The binder covers a mixed surface on its target, a putative acetyltransferase from Desulfovibrionaceae: helices bearing both hydrophobic and charged side chains, the strands beside them, and neighbouring loops. It is a 79-residue helical minibinder. All structures and changes in binding described here are computed, and none has been checked by experiment.

Target sequence: MNIEHGTQHDYEEIIKVWEASVRATHAFVPEEYIQELRALILNSALPAVDVYLIKDQADNIMGFMGISGEMLEMLFIAPEHFRKGLGKALTTYAVDTCGVTKVDVNEQNPEAHKFYLAQGFKVTRRSPTDGMGKPYPILHMERCR

Starting binder: NKISEKDLLAMLKLVKQFLESGIPAPILFELLGGAAGRDFAAAIKDPRLRELFEKFRTEGGSMTEEEKAELIRLIEEEQ

The two are predicted to dock like this:
Amino acid sequence: MNIEHGTQHDYEEIIKVWEASVRATHAFVPEEYIQELRALILNSALPAVDVYLIKDQADNIMGFMGISGEMLEMLFIAPEHFRKGLGKALTTYAVDTCGVTKVDVNEQNPEAHKFYLAQGFKVTRRSPTDGMGKPYPILHMERCR
Amino acid sequence: NKISEKDLLAMLKLVKQFLESGIPAPILFELLGGAAGRDFAAAIKDPRLRELFEKFRTEGGSMTEEEKAELIRLIEEEQ
């Protein structure tokens, strides 16, 4: 298991991991919506963060994360590698090596919330979103040194 | 990292679609809540549109119906 810094040369493989993960975890998203988001992730989100990759022995990307300052902005695992401790490995690296102290999670994603609680993060602020049929409250989580 | 006009308009279109249709957008909010969202906000030239977009991405639950309608109108004007 190898964690290394990613570059724009990795983006084509990264976006495939992102797309596969999104399709596996976000049911009922229209195809056009996914394709528009894919372009924005590739052209705008990935260049705005420092990217780290977790790779298998054959040098295939199993997952990645994006970091901006002290914030863990993105973390995605390929679906065939779910529940193998890769998220914990990336988050540990983010905290111990990259100085991450902050992550935001959707309150309606209890698995992510539980995951970051287990990594020593705690909720410090909640940002409610309105009830336009789909409230998306955000839990702002922080971890002390 | 500069946001292209094409990408800015595409992002604004997704925001408008969410406001009008209520299509579930957890991925959109995840994208807009971090560094990319700040970059998109900085790329918006119209100060009022930028103000409303910033409110949408950070505290959308505090937006009034008048503010949401104004955001939609301003996005349409950018097309």
């Amino acid at each position: 298991m190898n964690i290394e810094h990613g570059t724009q040369h990795d983006y084509e493989e990264i976006i495939k991991v992102w797309e596969a993960s999104v399709r596996a975890t976000h049911a009922f998203v229209p195809e056009e919506y996914i394709q528009e988001l894919r372009a924005l992730i590739l052209n705008s989100a990935l260049p705005a963060v420092d990217v780290y990759l977790i790779k298998d022995q054959a040098d295939n990307i199993m997952g990645f994360m994006g970091i901006s300052g002290e914030m863990l902005e993105m973390l995605f695992i390929a679906p065939e590698h779910f529940r193998k401790g890769l998220g914990k490995a990336l988050t540990t690296y983010a905290v111990d090596t990259c100085g991450v102290t902050k992550v935001d999670v959707n309150e309606q994603n209890p698995e992510a919330h539980k995951f970051y609680l287990a990594q020593g993060f705690k909720v410090t602020r909640r940002s409610p979103t309105d009830g336009m049929g789909k409230p998306y409250p955000i839990l702002h989580m922080e971890r002390c040194r | 990292n500069k946001i292209s006009e094409k990408d800015l308009l595409a992002m604004l279109k997704l925001v408008k679609q969410f406001l009008e249709s209520g299509i579930p957008a957890p991925i959109l909010f995840e994208l807009l809540g971090g560094a990319a969202g700040r970059d998109f906000a900085a790329a918006i030239k119209d100060p009022r549109l930028r103000e409303l977009f910033e409110k949408f991405r950070t505290e959308g639950g505090s937006m009034t119906e008048e503010e949401k309608a104004e955001l939609i109108r301003l996005i349409e004007e950018e097309q």

Each step mutates the template, meaning the best binder so far.

Could Asn1→Ser/Lys13→Leu weaken the modelled interaction with the target? Binder Asn1, at the chain's tip, grazes target Pro47 and Ala48, while Lys13 in helix 1 grazes target Glu36.

Prediction: Unlikely; it should stay similar, and the template is unchanged. Neither new residue keeps a steady contact, and the faint original ones probably contributed little.

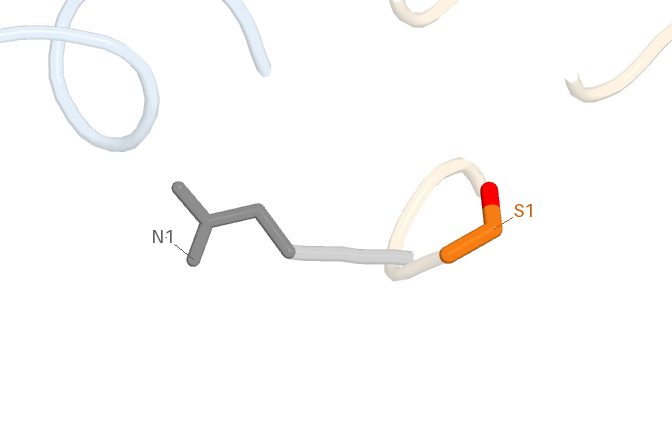
Asn1→Ser, with the old binder overlaid on the new pose, old side chain gray and new orange; target residues, blue in close-ups, are too distant to appear here. In every panel, a dashed line is a polar contact in that particular model; the description keeps to bonds found in a majority of the models.

What would you expect Leu14→Glu to do to the strength of binding? Leu14, in binder helix 1, rests against target Tyr33 and Glu36.

Prediction: Probably weaken it greatly, so Leu14 stays. The binder can no longer be placed reliably. A likely cause is that glutamate replaces hydrophobic packing with a negative charge beside target Glu36.

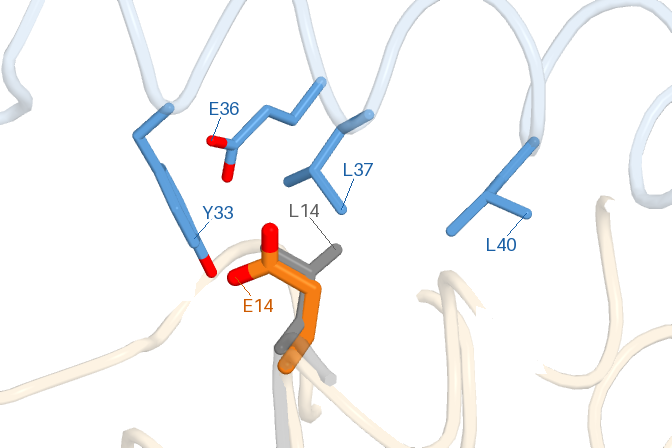
Leu14→Glu with target Tyr33, Glu36, Leu37 and Leu40.

Which direction does predicted affinity move with Ala10→Leu? Ala10, in binder helix 1, only just reaches target Leu40.

Prediction: Sharply upward, and this becomes the template. Leu10 lies against target Glu36 and Leu40, and binder Lys13 gains a salt bridge to that glutamate, although binder Leu19 leaves target Met132. The larger side chain presumably fills space that alanine left open.

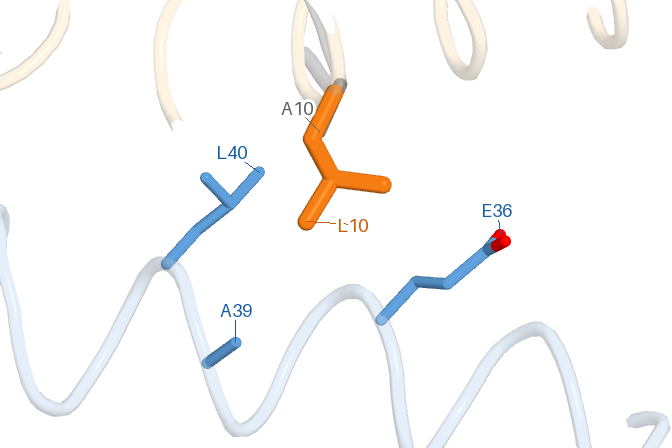
Ala10→Leu with target Glu36, Ala39 and Leu40.

Is the Pro26→Asn/Gly60→Pro variant predicted to bind more tightly than the template? Binder Pro26, in helix 2, brushes target His26, Tyr33 and Asn106; binder Gly60, in a loop, brushes target Asp130.

Prediction: Yes, more tightly, and both mutations are kept. Asn26 lightly touches target His26, Asn106 and Tyr136, and Pro60 skims that same tyrosine. Binder Pro24 and Ala25 now meet target Val29 and Tyr136, respectively. Altered backbone flexibility may help this region settle, but neither mutation can be credited alone.

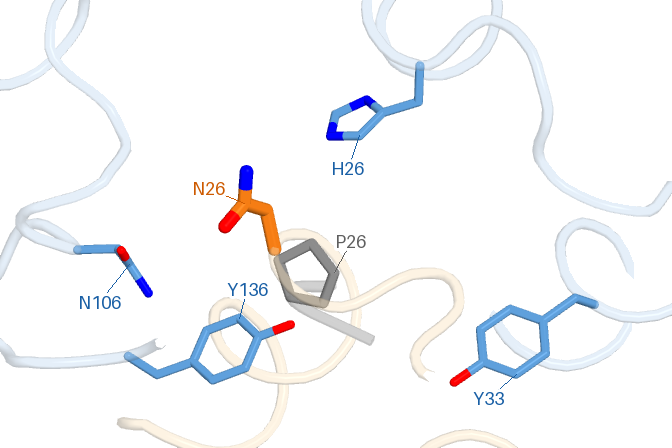
Pro26→Asn with target His26, Tyr33, Asn106 and Tyr136.

Compared with the template, is the Leu14→Gly version expected to have improved binding? Binder Leu14 now sits against target Tyr33, Glu36 and Leu37.

Prediction: No, binding declines steeply, and the mutation is dropped. No dependable bound arrangement emerges. Glycine adds no charge, so losing leucine's packing is a plausible cause shared with the glutamate variant; it may also loosen the helix.

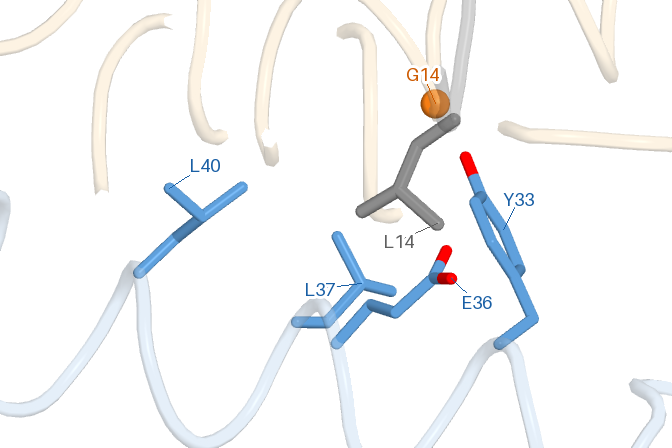
Leu14→Gly with target Tyr33, Glu36, Leu37 and Leu40.

Could Leu32→Ile/Asp39→Gln weaken the computed interaction? Binder Leu32, in helix 2, has no lasting target contact, and Asp39, in helix 3, skims target Ala48.

Prediction: Unlikely; it should strengthen it, and the pair joins the template. Ile32 still lacks a steady partner, and Gln39 grazes target Ser44 and Ala48. Binder Glu30 gains packing with target Phe76, and binder Leu31 with target Leu37 and Ile41, while binder Met11 loses target Leu40. The benefit may come indirectly through helix 2, from either mutation or both.

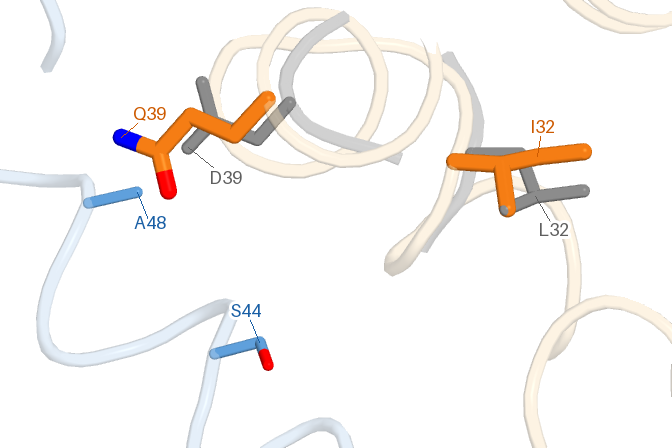
Leu32→Ile/Asp39→Gln with target Ser44 and Ala48.

What, if anything, is Gln17→Phe/Ile27→Asn expected to do to binding? Binder Gln17, in helix 1, leans on target Tyr33, while Ile27, in helix 2, nestles among target Val22, His26, Val29, Tyr33 and Leu37.

Prediction: Probably weaken it severely, so the template stands. Phe17 contacts target Pro30 and Tyr33, but Asn27 only brushes target Val22, His26 and Leu37. Binder Leu14 and Ile23 also lose interactions with target Tyr33. A polar amide in a largely hydrophobic pocket is the likelier culprit, though the mutations are not tested separately.

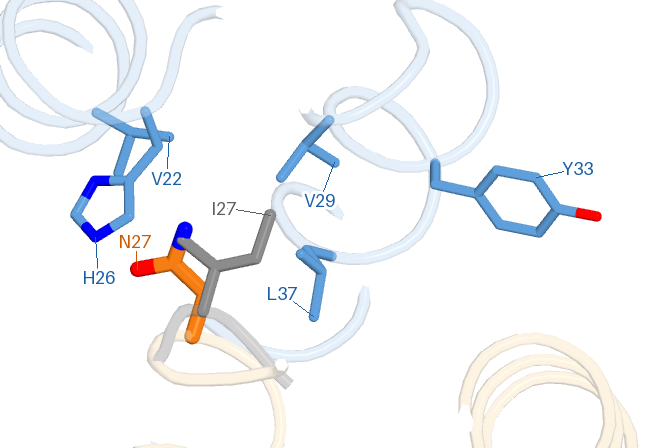
Ile27→Asn with target Val22, His26, Val29, Tyr33 and Leu37.

Which way does computed affinity move with Gly34→Asn? Gly34, in binder helix 3, makes marginal contact with target Glu73 on a strand.

Prediction: Upward, and Asn34 is carried forward. It makes a backbone hydrogen bond to target Glu73, and the binder shifts. Binder Asp7 and Gln17 gain hydrogen bonds to target Asn43 and Glu36, respectively, and binder Met11 regains target Leu40, while hydrogen bonds to target Tyr33 and Asn106 disappear. The gain may reflect this reseating as much as the local bond.

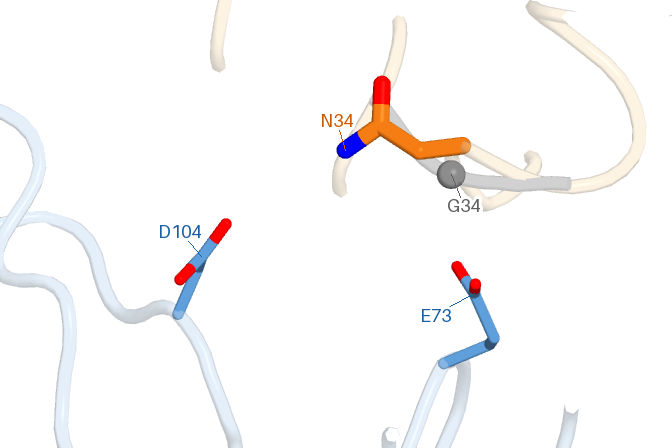
Gly34→Asn with target Glu73 and Asp104.

Is Gln39→Phe/Pro60→Tyr predicted to give tighter binding than the template? Binder Gln39 lightly touches target Ser44 and Ala48, and binder Pro60 just reaches target Thr129.

Prediction: No, about as tight, and neither is adopted. Phe39 settles on target Ala48 and Tyr60 on target Tyr136, but binder Ile27 loses that tyrosine. The rings may be trading contacts more than adding to them.

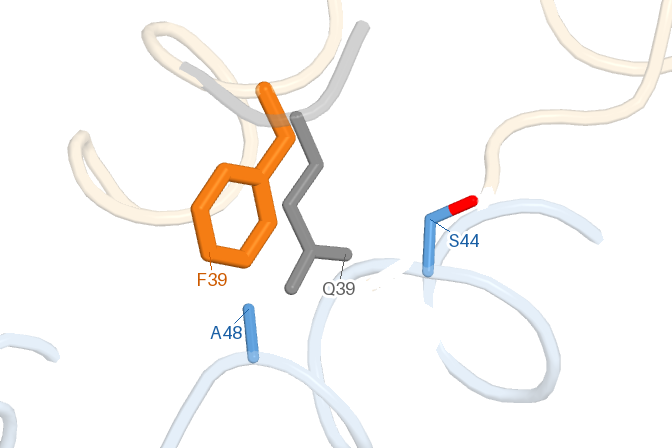
Gln39→Phe with target Ser44 and Ala48.

Relative to the template, has modelled binding improved in the Asp7→Ala/Ile32→Glu version? Binder Asp7, in helix 1, touches target Leu40 and hydrogen-bonds to target Asn43; binder Ile32 now rests on target Ile41.

Prediction: No, it has declined greatly, and the pair is discarded. Ala7 merely grazes target Leu40 and Ser44, and Glu32 lies against target Leu40. Losing the hydrogen bond and placing a charge on a hydrophobic patch could each be costly.

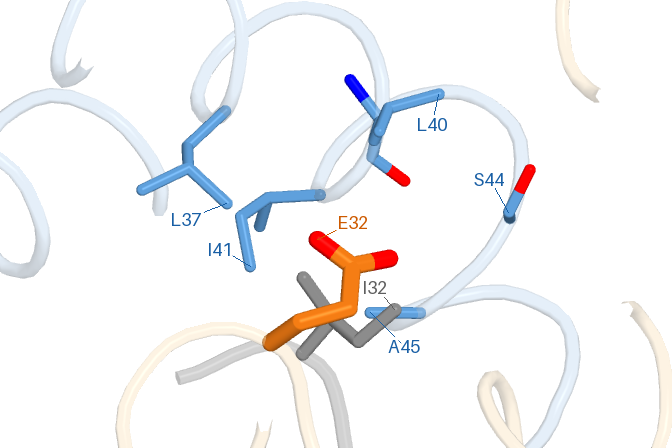
Ile32→Glu with target Leu37, Leu40, Ile41, Ser44 and Ala45.

Could Ile3→Val weaken the predicted interaction? Ile3, in the binder's opening loop, brushes target Ser44.

Prediction: Unlikely; it should stay much the same, so Ile3 remains. The shorter valine has no persistent contact, while binder Pro24 picks up target Met132 and binder Pro60 target Thr129. Position 3 appears peripheral.

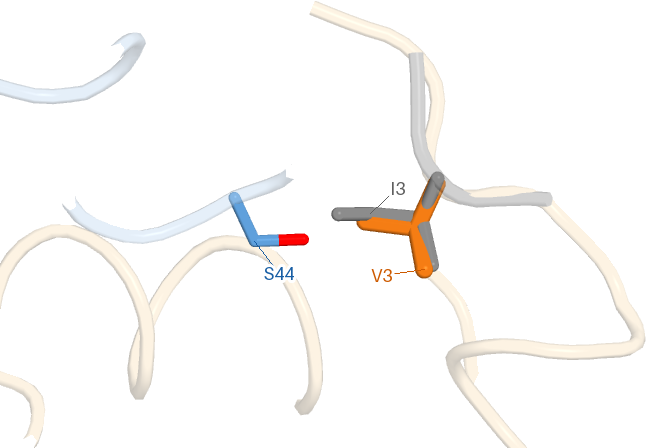
Ile3→Val with target Ser44.

What would you expect from Gln17→Lys/Asn26→Ser? Binder Gln17 lies on target Tyr33 and hydrogen-bonds to target Glu36. Binder Asn26 bonds to the backbone of target Tyr136 and touches target Ile138.

Prediction: Probably no real change in binding, and the template is retained. Lys17 forms salt bridges with target Glu32 and Glu36, and keeps target Tyr33, adding a backbone hydrogen bond to it. Ser26 keeps only target Ile138. Exposed salt bridges often yield little because water already solvates the charges well, which may apply here.

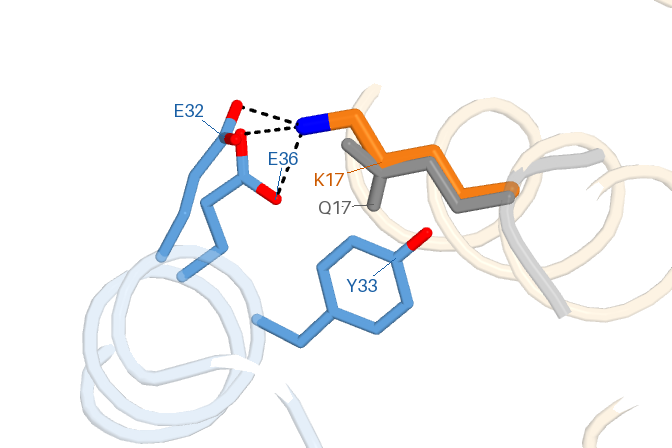
Gln17→Lys with target Glu32, Tyr33 and Glu36.

Where does modelled affinity go with Asn26→Ser alone? Binder Asn26 again starts with its hydrogen bond to the target's Tyr136 backbone and its contact with target Ile138.

Prediction: Essentially nowhere, and Asn26 stays. Serine holds on to target Ile138 but loses the hydrogen bond, suggesting that the bond is dispensable. It also implies that Lys17 was not offsetting a serine penalty in the previous step.

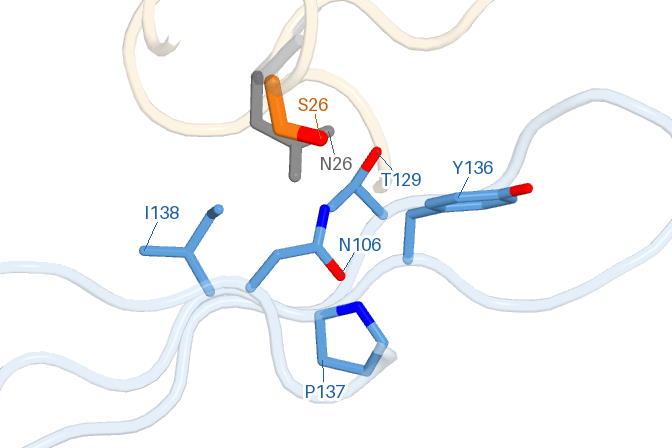
Asn26→Ser with target Asn106, Thr129, Tyr136, Pro137 and Ile138.

Is the Asp7→Leu/Leu14→Tyr variant expected to bind more tightly than the template? Binder Asp7 contacts target Leu40 and bonds to target Asn43, while binder Leu14 fits among target Tyr33, Glu36, Leu37 and Leu40.

Prediction: No, far less tightly, and both are rejected. Leu7 touches target Asn43 without a hydrogen bond. Tyr14 bonds to target Glu36 but loses target Leu40, and binder Leu10 and Gln17 lose their interactions with that glutamate. The ring may be too bulky, although the change at position 7 could also be responsible.

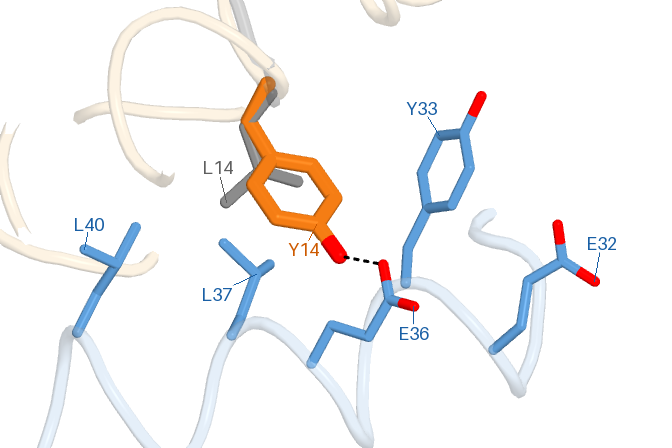
Leu14→Tyr with target Glu32, Tyr33, Glu36, Leu37 and Leu40.

Set beside the template, is Glu30→Met/Ala35→Tyr predicted to show improved binding? Binder Glu30, in helix 2, hydrogen-bonds to target His26. Binder Ala35, in helix 3, sits on target Ala48 and Glu73, with a backbone hydrogen bond to the latter.

Prediction: No, binding is on a par, and the template holds. Met30 lies against target Asp104, Tyr136 and Ile138; Tyr35 keeps alanine's contacts and adds target Ser68. This extra packing may be balanced by lost contacts between target His26 and binder positions 30 and 31.

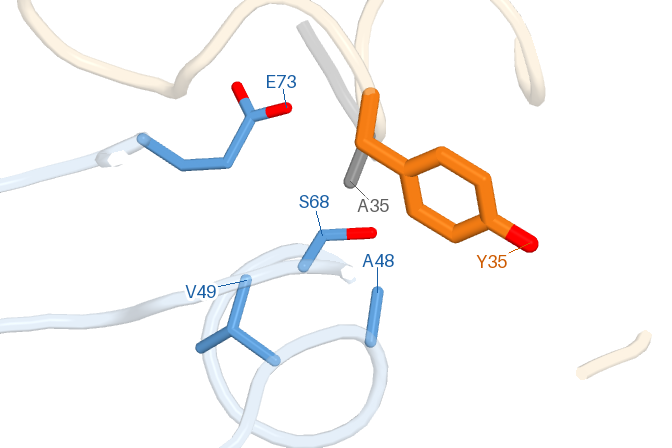
Ala35→Tyr with target Ala48, Val49, Ser68 and Glu73.

Could Ile3→Leu/Met11→Arg weaken the modelled interaction? Binder Ile3 skims target Ser44, and Met11, in helix 1, covers target Leu40.

Prediction: Yes, it likely weakens it a great deal, so neither is kept. Leu3 has no stable contact, Arg11 still lies on target Leu40, and binder Ala36 slips from target Ala45 to Ser44. Since valine at position 3 lost its contact harmlessly, arginine's charge on a hydrophobic surface is the more plausible cause.

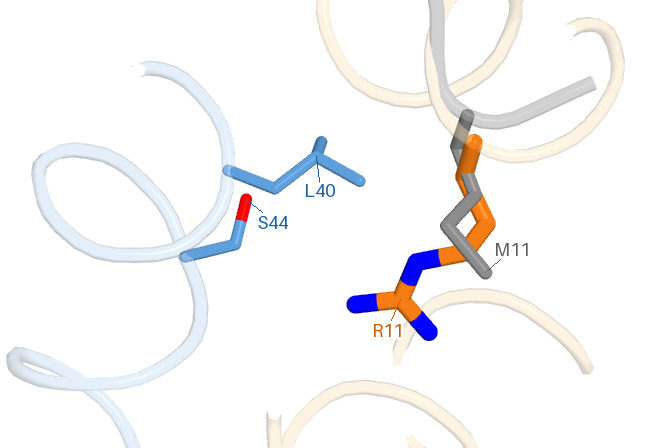
Met11→Arg with target Leu40 and Ser44.

What is Asn26→Gly expected to do to binding strength, if anything? The binder's asparagine engages target Ile138 and the backbone of target Tyr136.

Prediction: Probably next to nothing, leaving the template as it is. Gly26 only grazes target Asn106, and binder Ile27 loses target Tyr136, while contacts appear elsewhere with target Asn109, Pro128 and Thr129. As with serine, the asparagine side chain seems unnecessary. The earlier gain from Pro26→Asn/Gly60→Pro may therefore stem from removing Pro26 or from changing position 60.

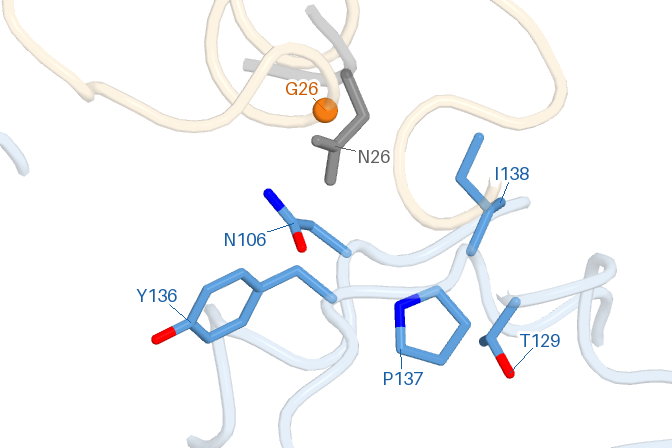
Asn26→Gly with target Asn106, Thr129, Tyr136, Pro137 and Ile138.

The best design overall carries Ala10→Leu/Pro26→Asn/Leu32→Ile/Gly34→Asn/Asp39→Gln/Gly60→Pro. It is predicted to bind far better than the starting binder, with a confidently modelled interface.

Final binder: NKISEKDLLLMLKLVKQFLESGIPANILFELIGNAAGRQFAAAIKDPRLRELFEKFRTEPGSMTEEEKAELIRLIEEEQ

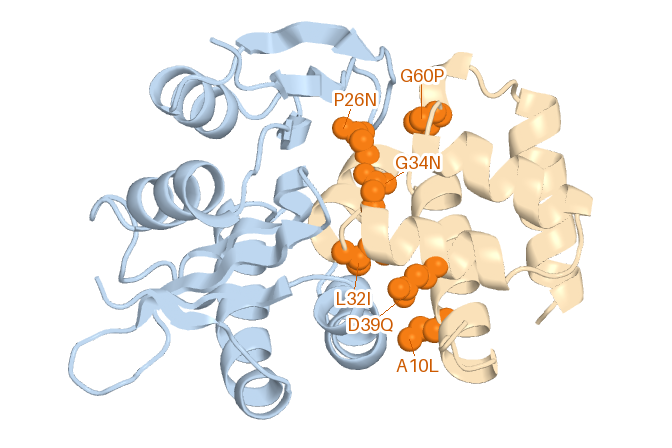
The final complex, with the target pale blue, the binder pale orange and the side chains that differ from the start as orange spheres.

The predictions favor a hydrophobic face on binder helix 1 against target Tyr33, Glu36, Leu37 and Leu40. Leucine at binder position 10 gives the clearest single gain, and leucine at 14 outperforms every variant that replaces it. Paired mutations suggest keeping binder Met11, Ile27 and Ile32 nonpolar too. Around this core, the models favor polar anchors: binder Asp7 toward target Asn43, binder Lys13 and Gln17 toward target Glu36, and binder Asn34, alongside Arg38 and the backbone at position 35, toward target Glu73.

The changes to avoid, by these predictions, are glutamate or glycine at binder position 14 and, less certainly, tyrosine there, charge at 11 or 32, a polar residue at 27, and loss of the hydrogen bond at 7. Binder positions 1, 3 and 26 appear tolerant of smaller residues. Aromatic rings at 35, 39 or 60 and extra salt bridges from 17 add contacts without improving expected binding in the combinations tried, so a close hydrophobic fit on the target's helices appears to matter more than further contacts at the rim.